The target is an N-acetyltransferase domain-containing protein.

Target sequence: MDIDVRARGELADAELDALHAAAFGHPVTVTPWRQRLADHSLTWVTARLDGRLVGFVNVVGDGGVHAILLDTCVAPDVQGRGVGRALVDAAAAEARRAGCHWLHADYEPHLVDFYERACGMRHSEAGLLRLDQS

Starting nanobody (VHH), numbered sequentially along the chain: EVQLVESGGGLVQPGGSLTLSCAASGSTSSIRIMAWYRQAPGKKRELVAGITSGGVEFYMDSVKGRFTISRDNAKNSVYLQMNSLRAEDTAVYYCAAALKTRNPIFKSYDYWGQGTLVTVSS

The predicted pose of the binder on its target:
Amino acid sequence: MDIDVRARGELADAELDALHAAAFGHPVTVTPWRQRLADHSLTWVTARLDGRLVGFVNVVGDGGVHAILLDTCVAPDVQGRGVGRALVDAAAAEARRAGCHWLHADYEPHLVDFYERACGMRHSEAGLLRLDQS
Amino acid sequence: EVQLVESGGGLVQPGGSLTLSCAASGSTSSIRIMAWYRQAPGKKRELVAGITSGGVEFYMDSVKGRFTISRDNAKNSVYLQMNSLRAEDTAVYYCAAALKTRNPIFKSYDYWGQGTLVTVSS
Repeated sequence: MDIDVRARGELADAELDALHAAAFGHPVTVTPWRQRLADHSLTWVTARLDGRLVGFVNVVGDGGVHAILLDTCVAPDVQGRGVGRALVDAAAAEARRAGCHWLHADYEPHLVDFYERACGMRHSEAGLLRLDQS
Repeated sequence: EVQLVESGGGLVQPGGSLTLSCAASGSTSSIRIMAWYRQAPGKKRELVAGITSGGVEFYMDSVKGRFTISRDNAKNSVYLQMNSLRAEDTAVYYCAAALKTRNPIFKSYDYWGQGTLVTVSS
């Protein structure tokens, strides 16, 4: 029953591909996650239940005081058990340890209670510009 | 908005089989997951099985090997094949749909059907 949450937790590309596909609802891909994280990530957080990877978040930064959450996901069969909060709390602790002053997330309106009330984020206006269309 | 219509519930003897259907209509391209939940009298509603738009299936432990979820994209429908039914499978079964999200962290199902009763009894 205990969720094992680890900053910079060990992971294999295939297991993160599987988690990401299941949580977001896309086909499984072949993504070099370990290399991408090594090259571009400030840190990441894994969550495991009985050895299975069930949660993940990537934290990116540029060496300044801002960090951004990306790819926050929890396995569909485990959602609603507090894993998301544990991921964000650990990510915030790691970003703070790295010298960041602000942790950013982009989220849908139905997640206001989670990110703002439970996780303590200040509401902020943001924009998304889609770049993968002609 | 998405509408979900279940069918296929009924009375069946222990060891029997039943197929539940859930037809989705409306904005179906926005669906990330379709799932079956069930609720027995006096119990909390619990996940039974689900399938993602990408085809990934998941099951609660007590139904693995007995129940199979499948999807027909042309009909925007999901099916739950229930084999080797037991008395404890008696419940109202609900179809649910979760929409696409940038933050898949909750079992947050946006749409629910009205439910179909399955009774497993001699």

Every structure and binding outcome here comes from computation, and none has been measured.

The first variant combines p.Thr101Tyr and p.Arg102Lys in CDR3. In the starting design, Thr101 hydrogen-bonds to target Glu108, while Arg102 forms a salt bridge with target Asp106 and meets Glu108 through packing and a backbone hydrogen bond. This variant is predicted to bind far more weakly than the starting design, which remains the current lead. No reliable pose emerges. Tyrosine may be too bulky here, or lysine may keep arginine's charge without its hydrogen-bonding geometry, but the two effects cannot be separated.

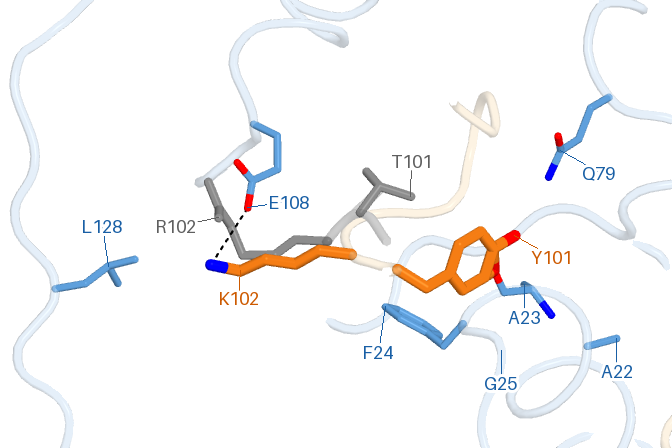
Mutations p.Thr101Tyr and p.Arg102Lys, with old side chains in gray, new ones in orange, and target residues including Glu108 and Leu128 in blue. Throughout, dashed lines are the polar contacts of just the one model drawn; the text follows the consensus of the predictions, so the two can differ.

Next come p.Arg32Thr in CDR1 and p.Pro104Gly in CDR3. Arg32 hydrogen-bonds to the backbone of target Ala23 and rests on Phe24. Pro104 nestles against target Ala23, Phe24 and Cys73, and its backbone hydrogen-bonds to Val74 and Gln79. With this pair included, the binder is expected to underperform the current lead. Its placement is uncertain. Both mutations remove material that lies against target Phe24, and glycine may also loosen a loop that proline holds in shape.

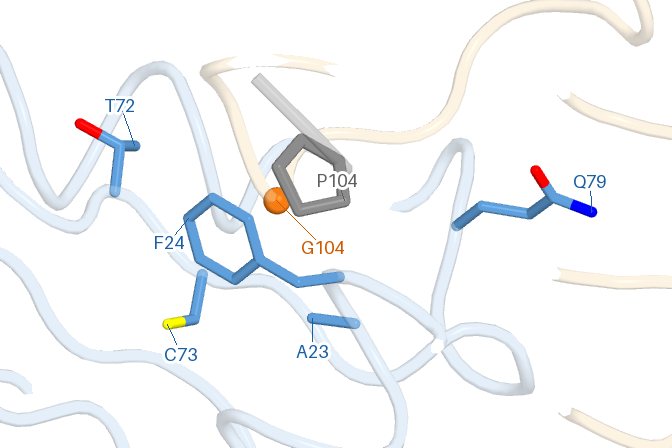
Mutation p.Pro104Gly beside target Ala23, Phe24 and Cys73.

The mutation p.Ile105Val takes one carbon from a CDR3 side chain that touches target Thr72, Val74 and Phe114. The prediction: a far worse binder. The variant cannot be placed with confidence, so its contacts are unknown. In this version of the loop, valine may leave a largely hydrophobic patch underfilled.

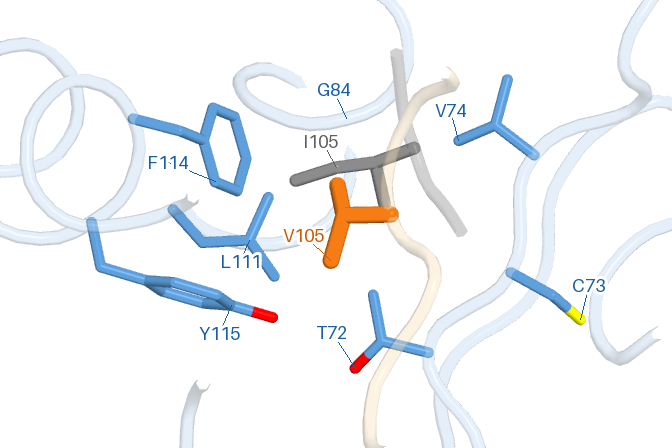
Mutation p.Ile105Val among target Thr72, Val74, Phe114 and Tyr115.

Further along CDR3, p.Lys107Gln replaces a lysine that lies against target Gln79 and hydrogen-bonds to it through the backbone. On evaluation, this variant is predicted to bind far more strongly than the current lead, and it takes over that role. Gln107 still touches target Gln79, though without the hydrogen bond, and binder Ser53 in CDR2 gains a bond to the backbone of target Gly25. These small shifts do not readily explain so large a gain. A shorter, uncharged amide may suit this spot better than a positive charge.

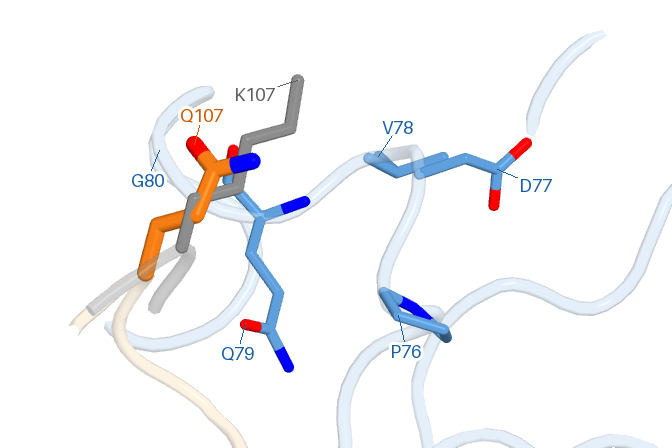
Mutation p.Lys107Gln near target Pro76, Asp77 and Gln79.

With Gln107 in place, p.Ile105Val is paired with p.Phe106Val. In the current lead, Ile105 contacts target Thr72, Phe114 and Tyr115, and Phe106 contacts target Leu111. As long as both mutations are included, the binder is expected to outbind the current lead, so both are carried forward. Val105 touches target Thr72, Val74 and Phe114, Val106 touches Phe114, and the hydrogen bond from binder Ser53 disappears. Two compact side chains may settle around the target's aromatic ring together. Since p.Ile105Val alone fares badly in the starting design, its effect appears to depend on binder position 106, 107 or both.

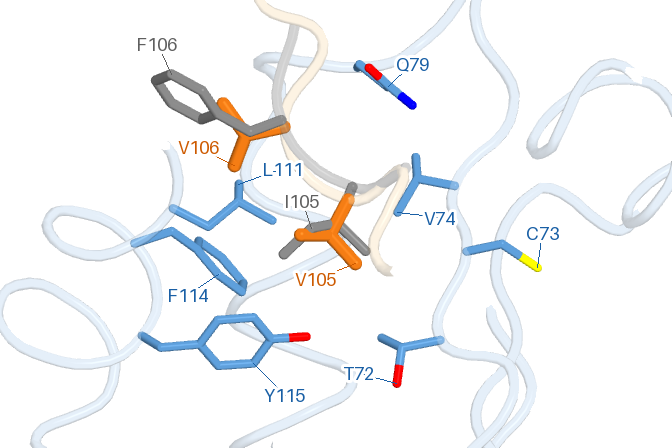
Mutations p.Ile105Val and p.Phe106Val with target Thr72, Val74, Leu111 and Phe114.

The next variant carries p.Thr101Ser and p.Gln107Lys. Thr101 hydrogen-bonds to target Glu108, and Gln107 rests against target Gln79. The computed result: a far worse binder than the current lead. Both new residues keep those contacts, and binder Val105 even adds one with target Cys73, so the contacts do not account for the loss. The returning lysine is the likelier cause, given the earlier single mutation at 107, although serine may contribute.

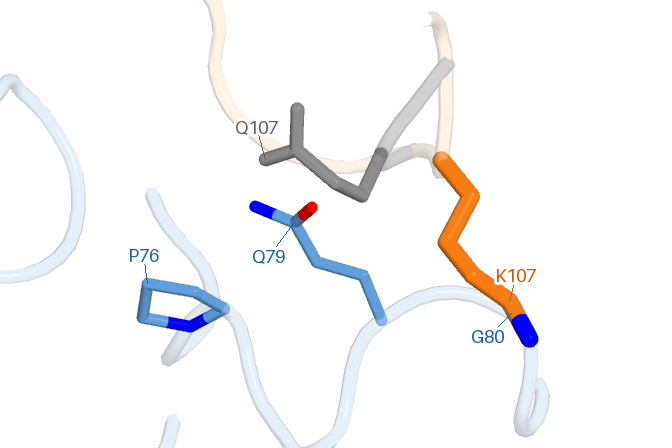
Mutation p.Gln107Lys beside target Pro76, Gln79 and Gly80.

Outside CDR3, p.Arg32Pro is combined with p.Gly54Glu. Arg32 engages target Ala23 and Phe24, while Gly54 in CDR2 makes a backbone-to-backbone hydrogen bond with target Gly25. This variant is modelled as binding far more weakly than the current lead, and it has no dependable pose. Proline cannot supply arginine's side-chain hydrogen bonds, and glutamate may obstruct the close approach that glycine allows.

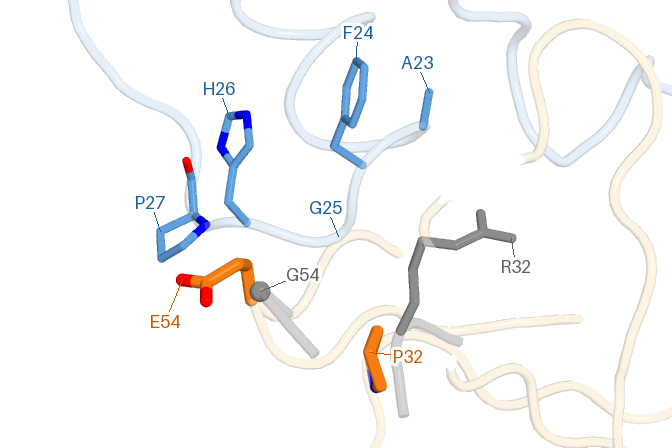
Mutations p.Arg32Pro and p.Gly54Glu laid onto the current lead's pose, with target Ala23, Phe24 and Gly25.

Another pairing is p.Val56Leu with p.Pro104Val. Val56 in CDR2 touches target Ala22, and Pro104 sits against target Ala23, Phe24 and Cys73 while bonding to the Val74 backbone. With these two included, the binder is predicted to fall far short of the current lead. Leu56 extends its reach to target Ala21 and Val28, and Val104 loses target Cys73 but adds a backbone hydrogen bond with Thr72. Nearby, binder Val105 gains contact with target Tyr115, while binder Asn103 loses its contact with target Tyr107 and its hydrogen bond to Glu108. Replacing proline may shift the loop at its neighbour's expense, though neither mutation is tested alone. Added contacts need not mean a better fit.

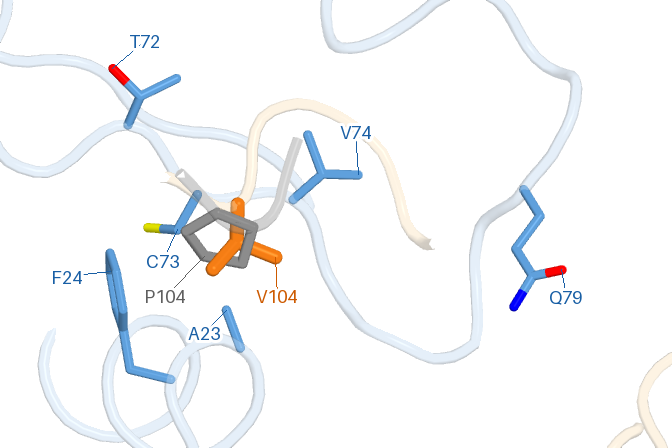
Mutation p.Pro104Val among target Phe24, Thr72, Cys73 and Val74.

The single mutation p.Val106Gln puts an amide where valine touches target Phe114. The prediction: a worse binder than the current lead. Gln106 still reaches that ring, but a flexible, polar side chain is probably a poorer partner for it than a compact hydrocarbon.

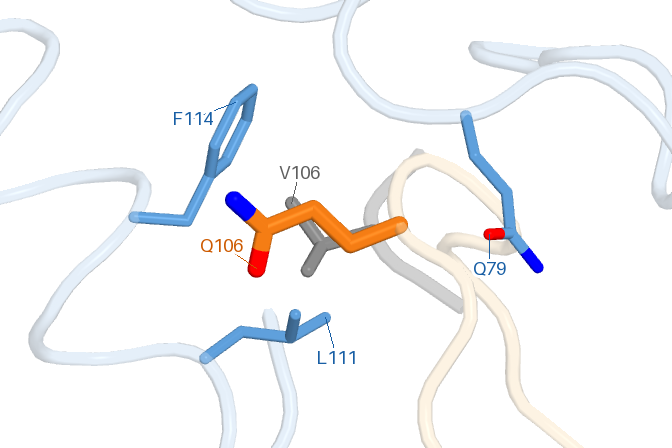
Mutation p.Val106Gln near target Leu111 and Phe114.

Two methionines enter with p.Ile33Met and p.Gly54Met. Ile33 in CDR1 only grazes target Pro76, whereas Gly54 bonds to the backbone of target Gly25. This variant is predicted to bind far more weakly than the current lead, and no convincing complex forms in the model. A side chain at 54 is again a plausible cause, but the change at 33 cannot be excluded.

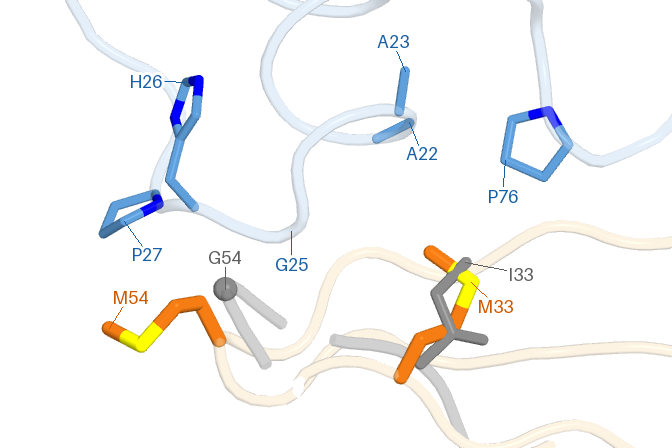
Mutations p.Ile33Met and p.Gly54Met with target Gly25, His26 and Pro76.

The mutations p.Val106Glu and p.Ser108Asp add two negative charges to CDR3. Val106 leans on target Phe114, and Ser108 makes only marginal contact with target His110. As long as it carries both, the binder is expected to trail the current lead by a wide margin. Its pose is unresolved. Burying a carboxylate against a hydrophobic surface is costly, and the target's acidic Asp106 and Glu108 may also repel the more negative loop.

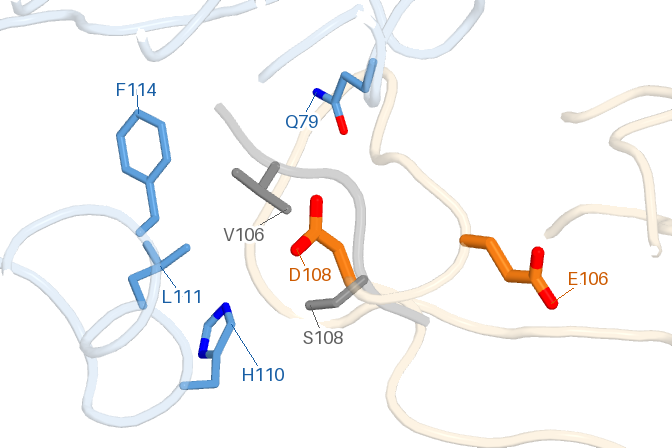
Mutations p.Val106Glu and p.Ser108Asp laid onto the current lead's pose, with target His110, Leu111 and Phe114.

Next, p.Arg102His accompanies p.Val105Leu. In the current lead, Arg102 forms salt bridges with target Asp106 and Glu108 and touches Leu128, while Val105 fits against target Thr72, Val74 and Phe114. The modelled outcome: a far worse binder. There is no trustworthy pose to inspect. Histidine is shorter than arginine and mostly neutral, so it probably cannot bridge both acids, and leucine's different branching may add a packing problem.

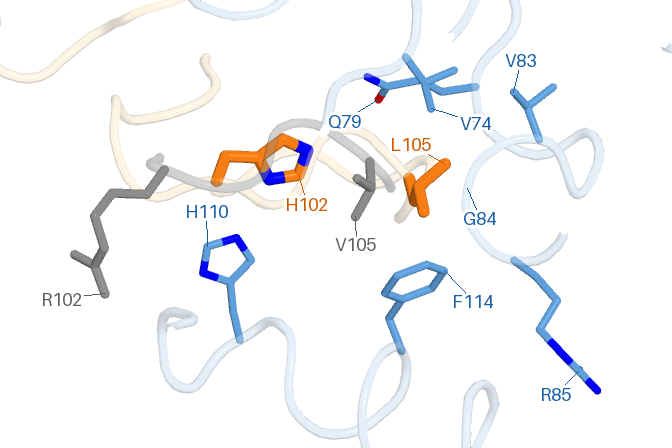
Mutations p.Arg102His and p.Val105Leu laid onto the current lead's pose, with target Val74, His110 and Phe114.

Now p.Gly54Glu is evaluated alone, replacing the glycine whose backbone pairs with target Gly25. This variant is predicted to bind far more weakly than the current lead. Glu54 touches target His26 and Pro27, but its backbone hydrogen bond is gone. Binder Ser53 bonds to Gly25 instead, and binder Val56 loses target Ala22. The added side chain seems to displace CDR2, a reading that also fits both double mutants involving this position.

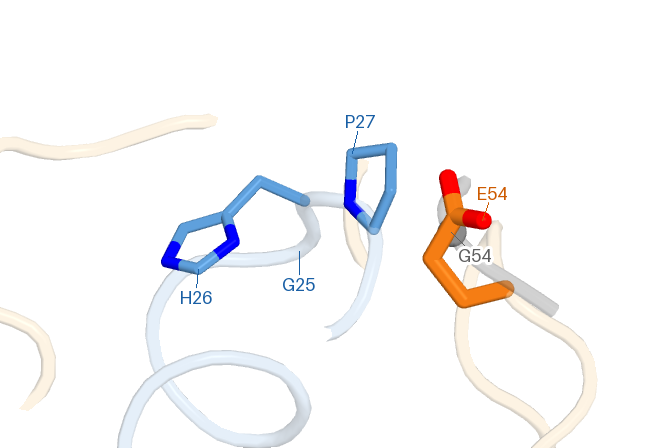
Mutation p.Gly54Glu beside target Gly25, His26 and Pro27.

The mutation p.Pro104Tyr places an aromatic ring where proline meets target Ala23, Phe24 and Cys73 and bonds to the Val74 backbone. With tyrosine included, the binder is expected to underperform the current lead badly. No pose can be assigned with confidence. Tyrosine may overfill the space, and like glycine and valine it gives up proline's restraint on the backbone.

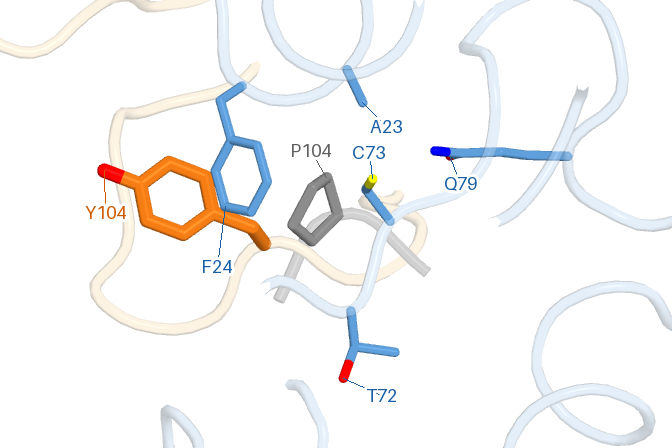
Mutation p.Pro104Tyr laid onto the current lead's pose, with target Ala23, Phe24 and Cys73.

In another variant, p.Pro104Gly is joined by p.Gln107Ile, removing the ring that contacts target Ala23, Phe24 and Cys73 and the amide beside target Gln79. The prediction: a far worse binder than the current lead. Its binding mode is unclear. The result agrees with every other replacement of Pro104, so it says little about isoleucine at 107 by itself.

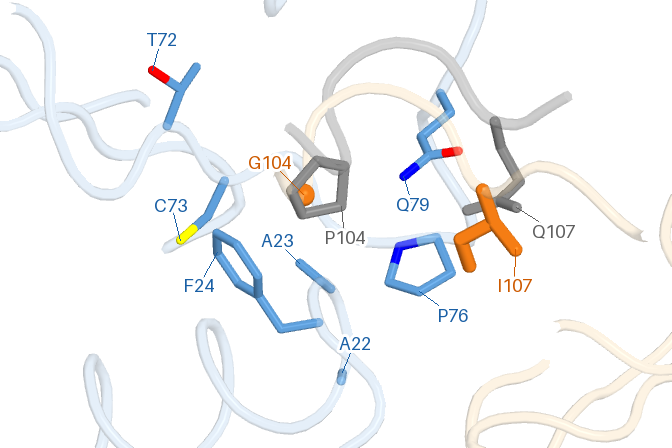
Mutations p.Pro104Gly and p.Gln107Ile with target Phe24, Cys73 and Gln79.

The pair p.Phe58Thr and p.Val105Ser swaps two hydrophobic side chains for smaller, hydroxyl-bearing ones. Phe58 in CDR2 covers target Pro76 and Asp77, and Val105 contacts target Thr72, Val74 and Phe114. This variant is computed to bind far more weakly than the current lead, and it settles into no reliable pose. Lost nonpolar packing at either site, or both, is a likely reason.

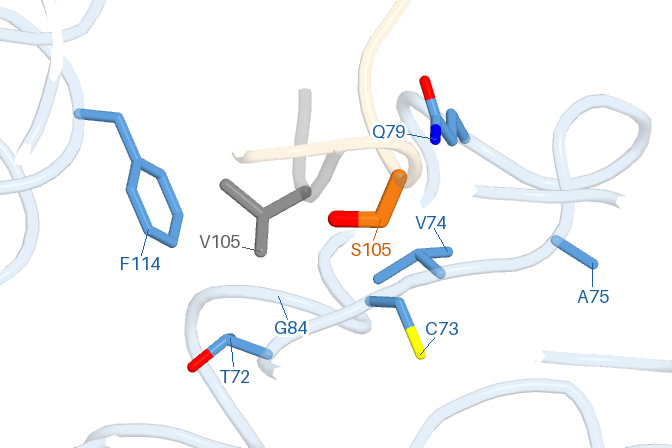
Mutation p.Val105Ser laid onto the current lead's pose, with target Thr72, Val74 and Phe114.

The best design overall carries p.Ile105Val, p.Phe106Val and p.Lys107Gln. It is predicted to bind far more strongly than the starting design, and its interface is modelled with moderate confidence.

Final sequence: EVQLVESGGGLVQPGGSLTLSCAASGSTSSIRIMAWYRQAPGKKRELVAGITSGGVEFYMDSVKGRFTISRDNAKNSVYLQMNSLRAEDTAVYYCAAALKTRNPVVQSYDYWGQGTLVTVSS

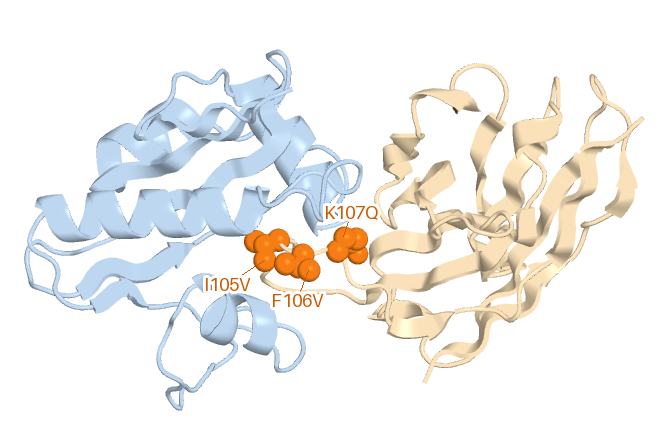
The whole final complex, with the target in pale blue, the binder in pale orange, and the side chains that differ from the start as orange spheres.

Against this target, the predictions favor a binder whose CDR3 carries most of the interface. Its polar stretch uses Thr101, Arg102 and Asn103 to offer hydrogen bonds and a long, positively charged side chain to target Asp106 and Glu108. Binder Pro104 then fits against target Ala23, Phe24 and Cys73, followed by compact hydrophobic residues at 105 and 106 around target Phe114, which are best judged as a pair. At 107, neutral glutamine is preferred to lysine beside target Gln79. From the other loops, Gly54 allows backbone pairing with target Gly25, Arg32 engages target Ala23 and Phe24, and Phe58 covers target Pro76 and Asp77.

The predictions argue most directly against replacing binder Gly54 or Pro104, making 106 polar, restoring lysine at 107, or shortening 105 in the otherwise unchanged starting loop. They also favor keeping binder Arg32, Phe58, Thr101 and Arg102, although that evidence comes only from paired mutations.